The target is bacterial translation initiation factor IF-3.

Target sequence: MTIAKDMMVNDGIRARELRLIDQNGDQLGVKTKAEALKVAEQADLDVVLVAPKAKPPVARIMDYGKYRFEQQKKNVKLVKNKK

Starting nanobody, numbered sequentially along the chain: EVQLVESGGGLVQPGGSLRLSCAASGRTSSLDTVGWFRQAPGQEREFVALIRWISGSTDYSDSAKGRFTISRDNAKNTVYLQMNSLKPEDTGVYFCAALLRDSLNEIYWGQGTQVTVSS

Predicted structure:
């Protein structure tokens, strides 16, 4: 399990077209970035690039904020760049 | 960038209530999600509640459900956490956290406010 993490979301996605999967897992087909953003906005969710190397890249409609918060509690870090 | 300032913490007896506030300033027009985390001494910081800024949709941890209510006042850029039926295990520092729509990979944190539930 890689804690990596920072995914491309919403306006940060650079691809013009995406294979879009909705919040229920249903495939919506290939959409433009603008169309995908509109779908997500209407659901109060986000467009998240889950397979950036696919052709076209695959994106999912999901609550990325909740995902980030959930990842945060698992990655409590005493982040210390310290010495 | 957004700055978050929590308030409303204090000492309360078991069974009591407290209302926490988190006032946001800066790029508040970009608020996407605001929530609360808490950290007890010696424990990891844990999720408590979140609210989606535009829709008002909420989600809660299991320990918060039924006792805590998150809400927001969009005009004041403020989020509240109403905590009822408090227990000693709710003791800790409560942090406000926010995500901005154009930088969802960065979490902005407040300084925290202490809540102590003790007889």
């Amino acid at each position: 399990m890689t804690i990596a993490k920072d995914m491309m979301v919403n306006d940060g996605i650079r691809a013009r077209e995406l294979r879009l999967i909705d919040q229920n897992g249903d495939q919506l087909g290939v959409k433009t970035k603008a169309e995908a953003l509109k779908v997500a906005e209407q659901a109060d969710l986000d467009v998240v690039l889950v397979a950036p190397k696919a052709k076209p890249p695959v994106a999912r409609i999901m609550d990325y904020g909740k995902y980030r918060f959930e990842q945060q509690k698992k990655n409590v870090k005493l982040v210390k760049n310290k010495k | 960038e957004v700055q978050l300032v929590e308030s409303g913490g204090g000492l309360v007896q078991p069974g009591g209530s407290l209302r926490l506030s988190c006032a946001a300033s800066g790029r508040t027009s970009s608020l996407d999600t605001v929530g609360w985390f808490r950290q007890a001494p010696g424990q990891e910081r844990e999720f408590v509640a979140l609210i989606r800024w535009i829709s008002g949709s909420t989600d809660y941890s299991d320990s918060a459900k039924g006792r805590f209510t998150i809400s927001r006042d969009n005009a004041k850029n403020t989020v509240y956490l109403q905590m009822n039926s408090l227990k000693p295990e709710d003791t800790g520092v409560y942090f406000c956290a926010a995500l901005l729509r154009d930088s969802l990979n960065e979490i902005y944190w407040g300084q925290g406010t202490q809540v102590t539930v003790s007889s």

Every structure and outcome described here was predicted computationally, and none was measured.

The first variant combined T33V, L104V and N105Q and ranked far lower than the starting design. There, binder T33 had packed on target F69, L104 on target V9 and Y64, and N105 had hydrogen-bonded to target M7, Y64 and R68. The variant had no reliable predicted pose, so blame could not be assigned.

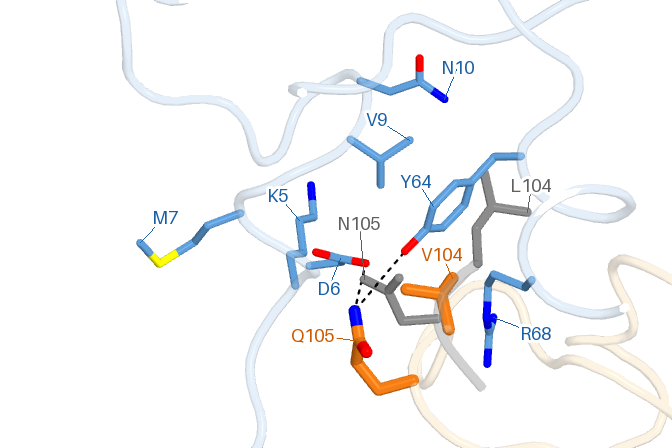
N105Q and L104V near target M7, V9, Y64 and R68, with old side chains gray, new ones orange and target residues blue. Throughout, dashed lines are the polar contacts of just the one model drawn; the text counts only contacts that most of the models share.

D32H, in CDR1, ranked higher and became the incumbent. The aspartate had sat close to target D46, negative charge against negative charge, whereas histidine hydrogen-bonded to it. Replacing a repulsion with a polar partner probably explained the gain.

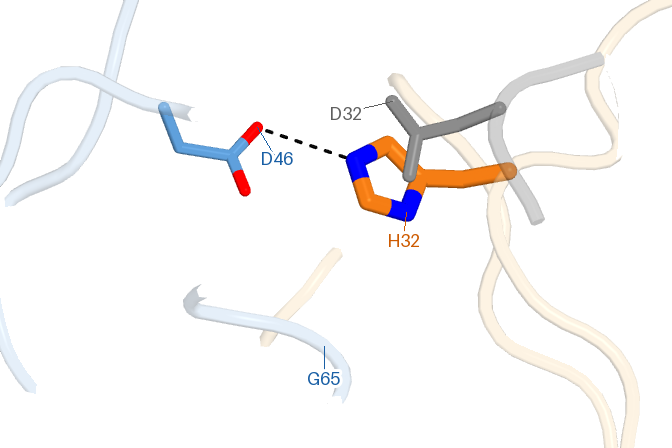
D32H with target D46 and G65.

L50I and S55D, both in CDR2, ranked lower than the incumbent. Isoleucine kept the leucine's packing on target K66 and F69, but position 55 lost its hydrogen bond to target D44, and the pose shifted. An aspartate beside D44 was plausibly repelled, although neither edit was tested alone.

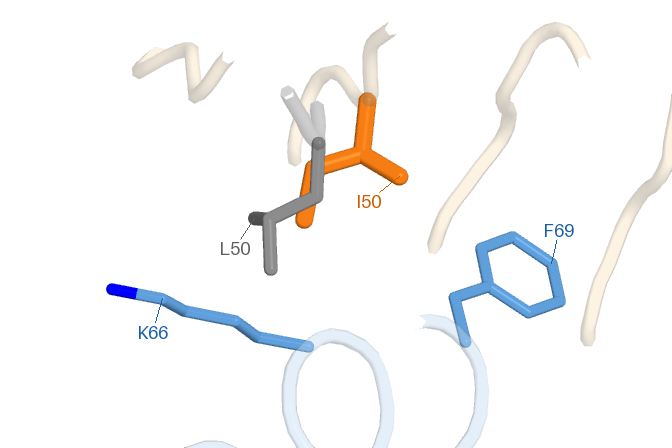
L50I with target K66 and F69.

With I54S, L99I and R101K, the design ranked higher, and all were carried forward. Binder S54 hydrogen-bonded to target D44, where isoleucine had made no steady contact, and binder R52 gained contact with target L45. In CDR3, I99 packed on target G65, R68 and F69 as leucine had, while position 101 still lacked a steady partner. The serine offered the clearest explanation, but its contribution was not isolated.

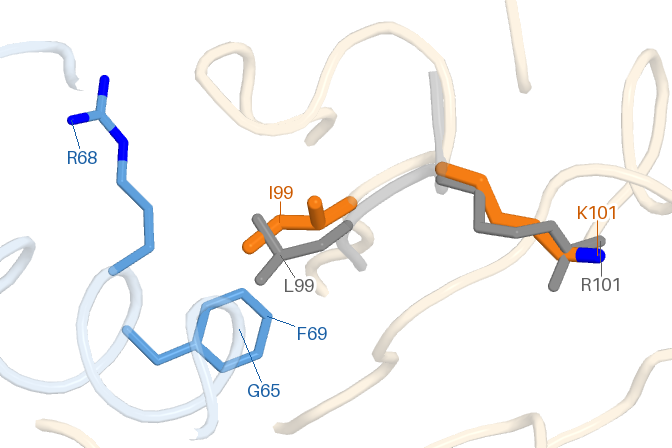
L99I and R101K with target G65, R68 and F69.

A variant carrying R52Y, S55T and L104Y ranked far lower and could not be placed confidently on the target. Binder R52 had formed salt bridges with target D44, D46 and D63. Tyrosine cannot supply that positive charge, a likely cost, though the edits at S55 and L104 also altered contacting residues.

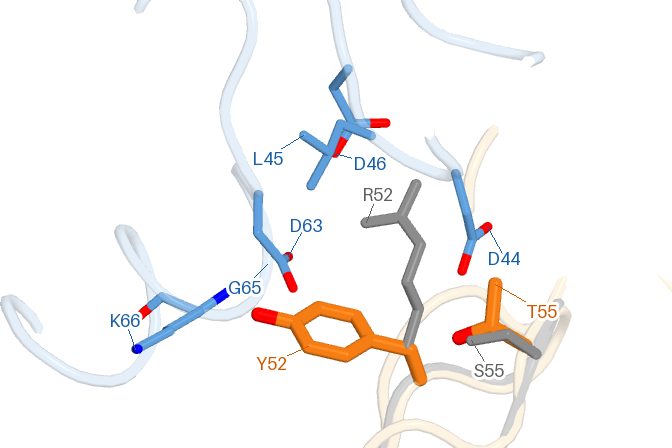
R52Y and S55T, laid onto the earlier pose, near target D44, D46 and D63.

Pairing R52H with D59Y gave a design that ranked lower. Shorter and mostly uncharged, histidine kept contact with target D63 but lost the arginine's salt bridges. Binder Y59 gave up a salt bridge to target K66 and hydrogen-bonded to target E70, whose charge the aspartate had faced unfavorably. That new bond apparently did not cover the losses.

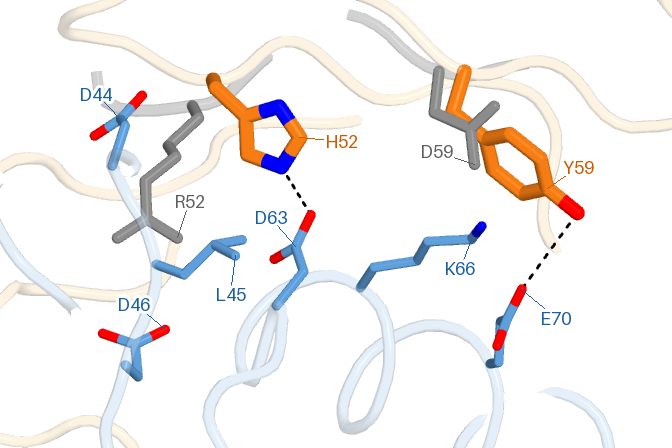
R52H and D59Y with target D44, D46, D63, K66 and E70.

G35P with R52G ranked far lower, leaving no dependable pose. Glycine removed the side chain that had engaged the target's aspartates. Binder G35 had only grazed target F69, but proline there may have distorted the nanobody's own backbone. Either edit could have been responsible.

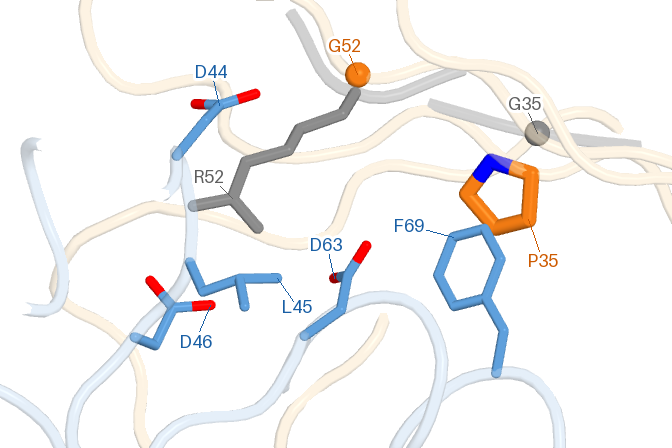
R52G and G35P, laid onto the earlier pose, near target D44, D46, D63 and F69.

Next came L50D and L104W, which ranked far lower. Binder D50 still touched target F69 but no longer packed on K66, and a charge against an aromatic ring was probably costly. W104 kept target V9 and Y64 and added contacts with D46 and R68, yet elsewhere binder S54 lost its hydrogen bond to target D44. New contacts at one position did not ensure a better interface.

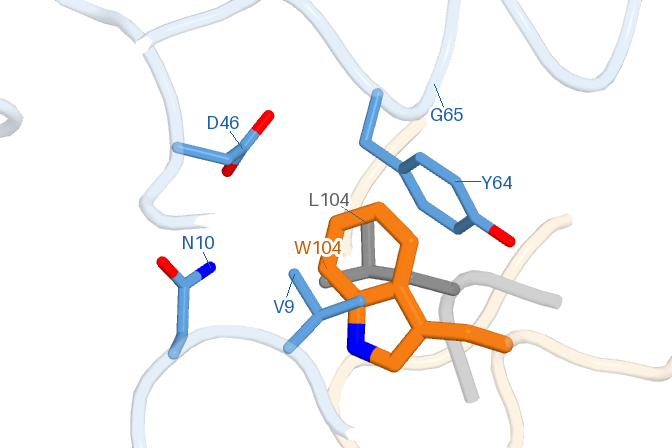
L104W with target V9, D46 and Y64.

The combination of T33I and D59N also ranked far lower. Binder I33 added target G65 to its packing on F69, while binder I99 lost G65, suggesting crowding. N59 still packed on target K66, without the salt bridge or the repulsion from target E70. These modest changes did not readily explain so large a drop.

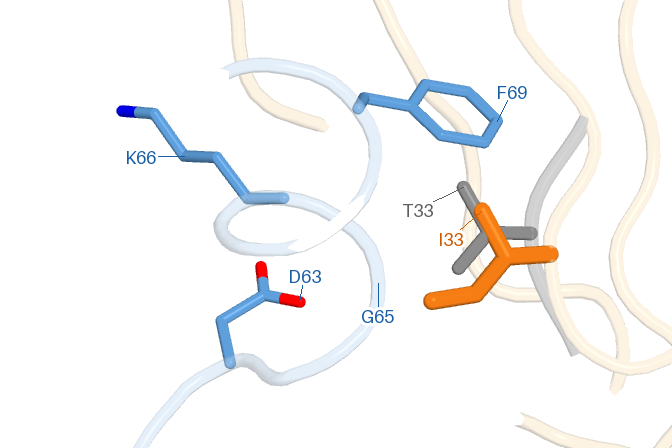
T33I with target G65 and F69.

When R52Q, S55H and L104Y were made together, the variant ranked far lower. Binder H55 kept the hydrogen bond to target D44, and Y104 added one to target N10, though binder N105 stopped packing on target Y64. Q52 was left with a hydrogen bond to target D63, again suggesting that a neutral side chain could not replace arginine among these acids.

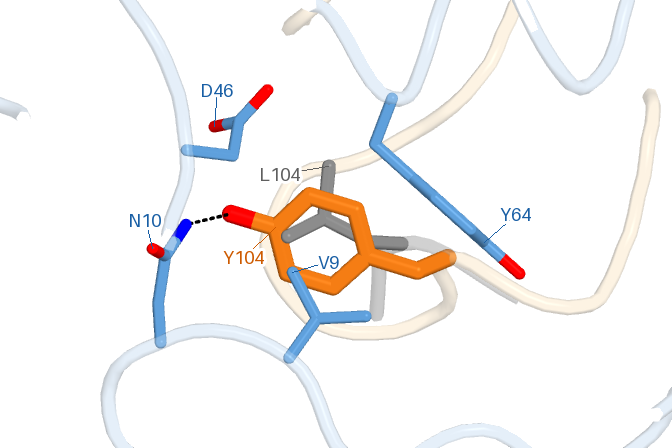
L104Y with target V9, N10 and Y64.

G35R, S54R and D59V ranked far lower, with no trustworthy pose to inspect. The edits replaced the binder's S54 hydrogen bond donor to target D44 and removed its salt bridge to target K66. They also put a long, charged side chain where glycine had lain beside target F69, possibly with too little room.

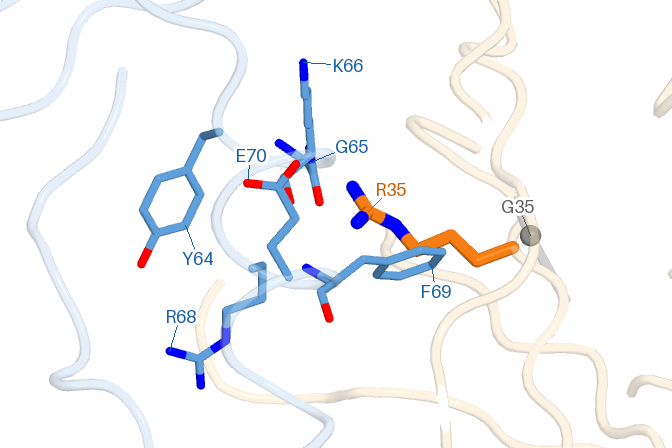
G35R, laid onto the earlier pose, near target G65, K66 and F69.

The variant with S54A, I99L and E106Y ranked level with the incumbent and was not kept. Binder A54 lost the hydrogen bond to target D44, L99 packed as isoleucine had, and Y106 made a new contact with target M1. Either the serine's bond was dispensable or gains elsewhere offset its loss.

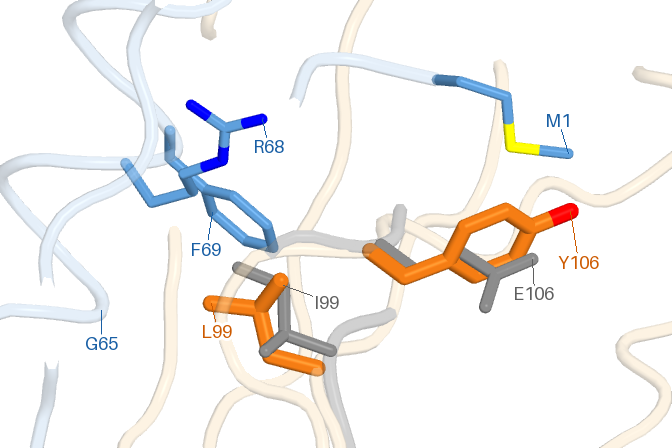
I99L and E106Y with target M1, G65, R68 and F69.

I99D plus N105W ranked far lower, and the predicted pose became uncertain. Aspartate put a charge where the binder had packed on target G65, R68 and F69. Tryptophan replaced the small amide that had hydrogen-bonded to target Y64 and the backbone of M7. Both were plausible causes.

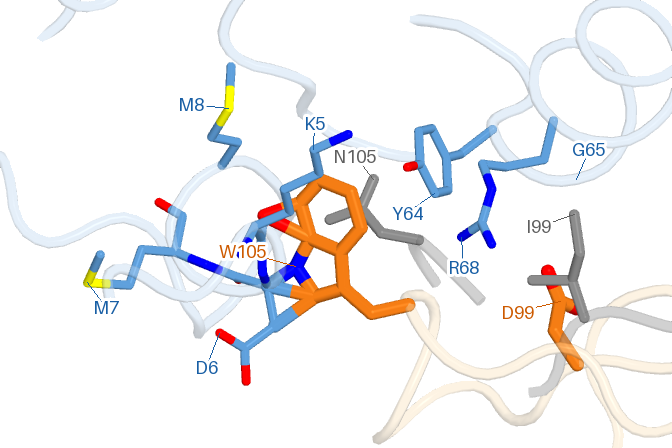
N105W and I99D with target M7, Y64, G65 and R68.

D59S and S103N ranked higher, making a new incumbent. Binder S59 kept its packing on target K66, shedding both the salt bridge and the repulsion from target E70. Position 103 had no steady contact before or after. Relief of the repulsion may have helped, but earlier variants with neutral residues at 59 had ranked lower, albeit with other edits, so the cause remained uncertain.

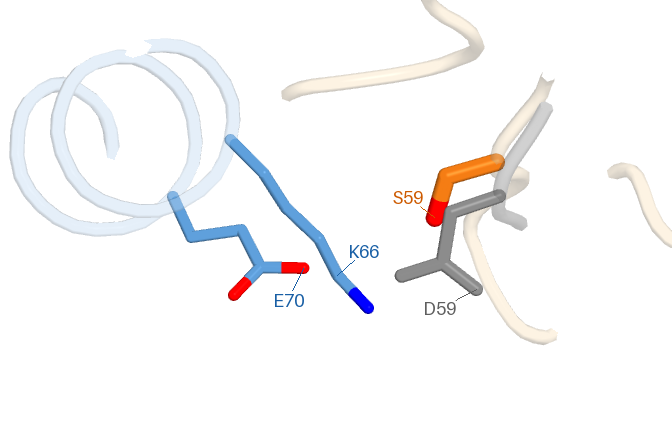
D59S with target K66 and E70.

H32D, S59D and I99L, each restoring a starting residue, ranked far lower. Binder D32 again faced target D46, and D59 faced target E70 despite regaining its salt bridge to K66. L99 packed on target G65 and F69 instead of R68 and F69. Since leucine had been tolerated in an earlier variant, the returning negative charges were the likelier cause.

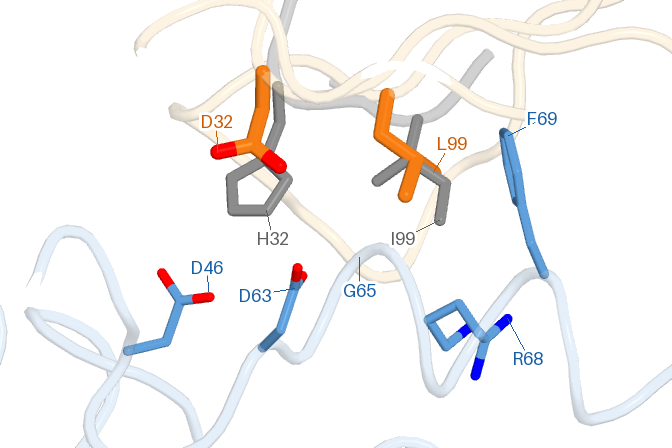
I99L and H32D with target D46, G65, R68 and F69.

L104V alone left the ranking essentially unchanged, and the incumbent stayed. Valine packed on target V9 and Y64 just as leucine had. This pointed to T33V or N105Q as the trouble in the first variant, although the surrounding sequence had since changed.

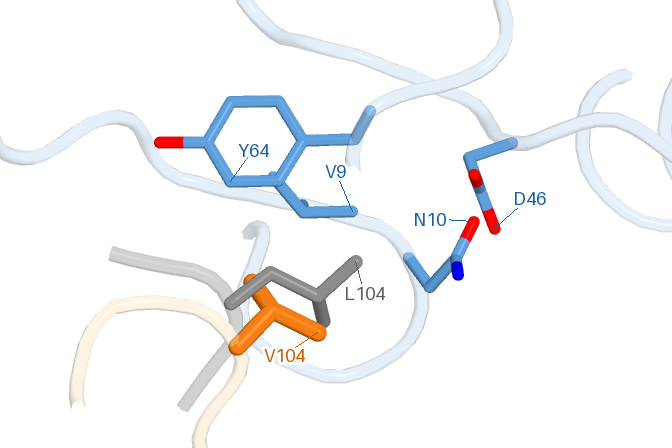
L104V with target V9 and Y64.

The best design overall carried D32H, I54S, D59S, L99I, R101K and S103N. It ranked far higher than the start and had a confidently predicted interface.

Final sequence: EVQLVESGGGLVQPGGSLRLSCAASGRTSSLHTVGWFRQAPGQEREFVALIRWSSGSTSYSDSAKGRFTISRDNAKNTVYLQMNSLKPEDTGVYFCAAILKDNLNEIYWGQGTQVTVSS

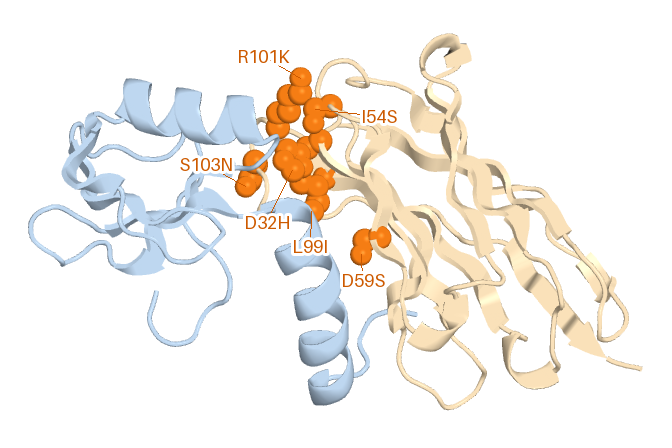
The final complex, with the target pale blue, the binder pale orange and side chains that differ from the start as orange spheres.

The predictions favor a binder that complements the target's acidic patch of D44, D46 and D63. That means arginine at binder position 52, whose every replacement ranked lower, though always alongside other edits. Around it, they favor hydrogen-bonding residues without negative charge: histidine at 32, the only gain traced to a single edit, and serines at 54 and 55, with 54 apparently more forgiving. Serine also suited position 59, near target K66 and E70.

On the target's helix, the models favor covering F69 and its neighbors with the binder's hydrophobic F37, F47, L50, A97, I99 and I107, alongside T33 and W109. Leucine or valine at binder position 104 suits target V9 and Y64, and asparagine at 105 supplies hydrogen bonds to target M7, Y64 and R68. Mostly on the evidence of combined edits, the predictions argue against aspartate facing the target's acids or its F69 surface, against replacing binder T33, G35 or N105, and against large aromatics at 104.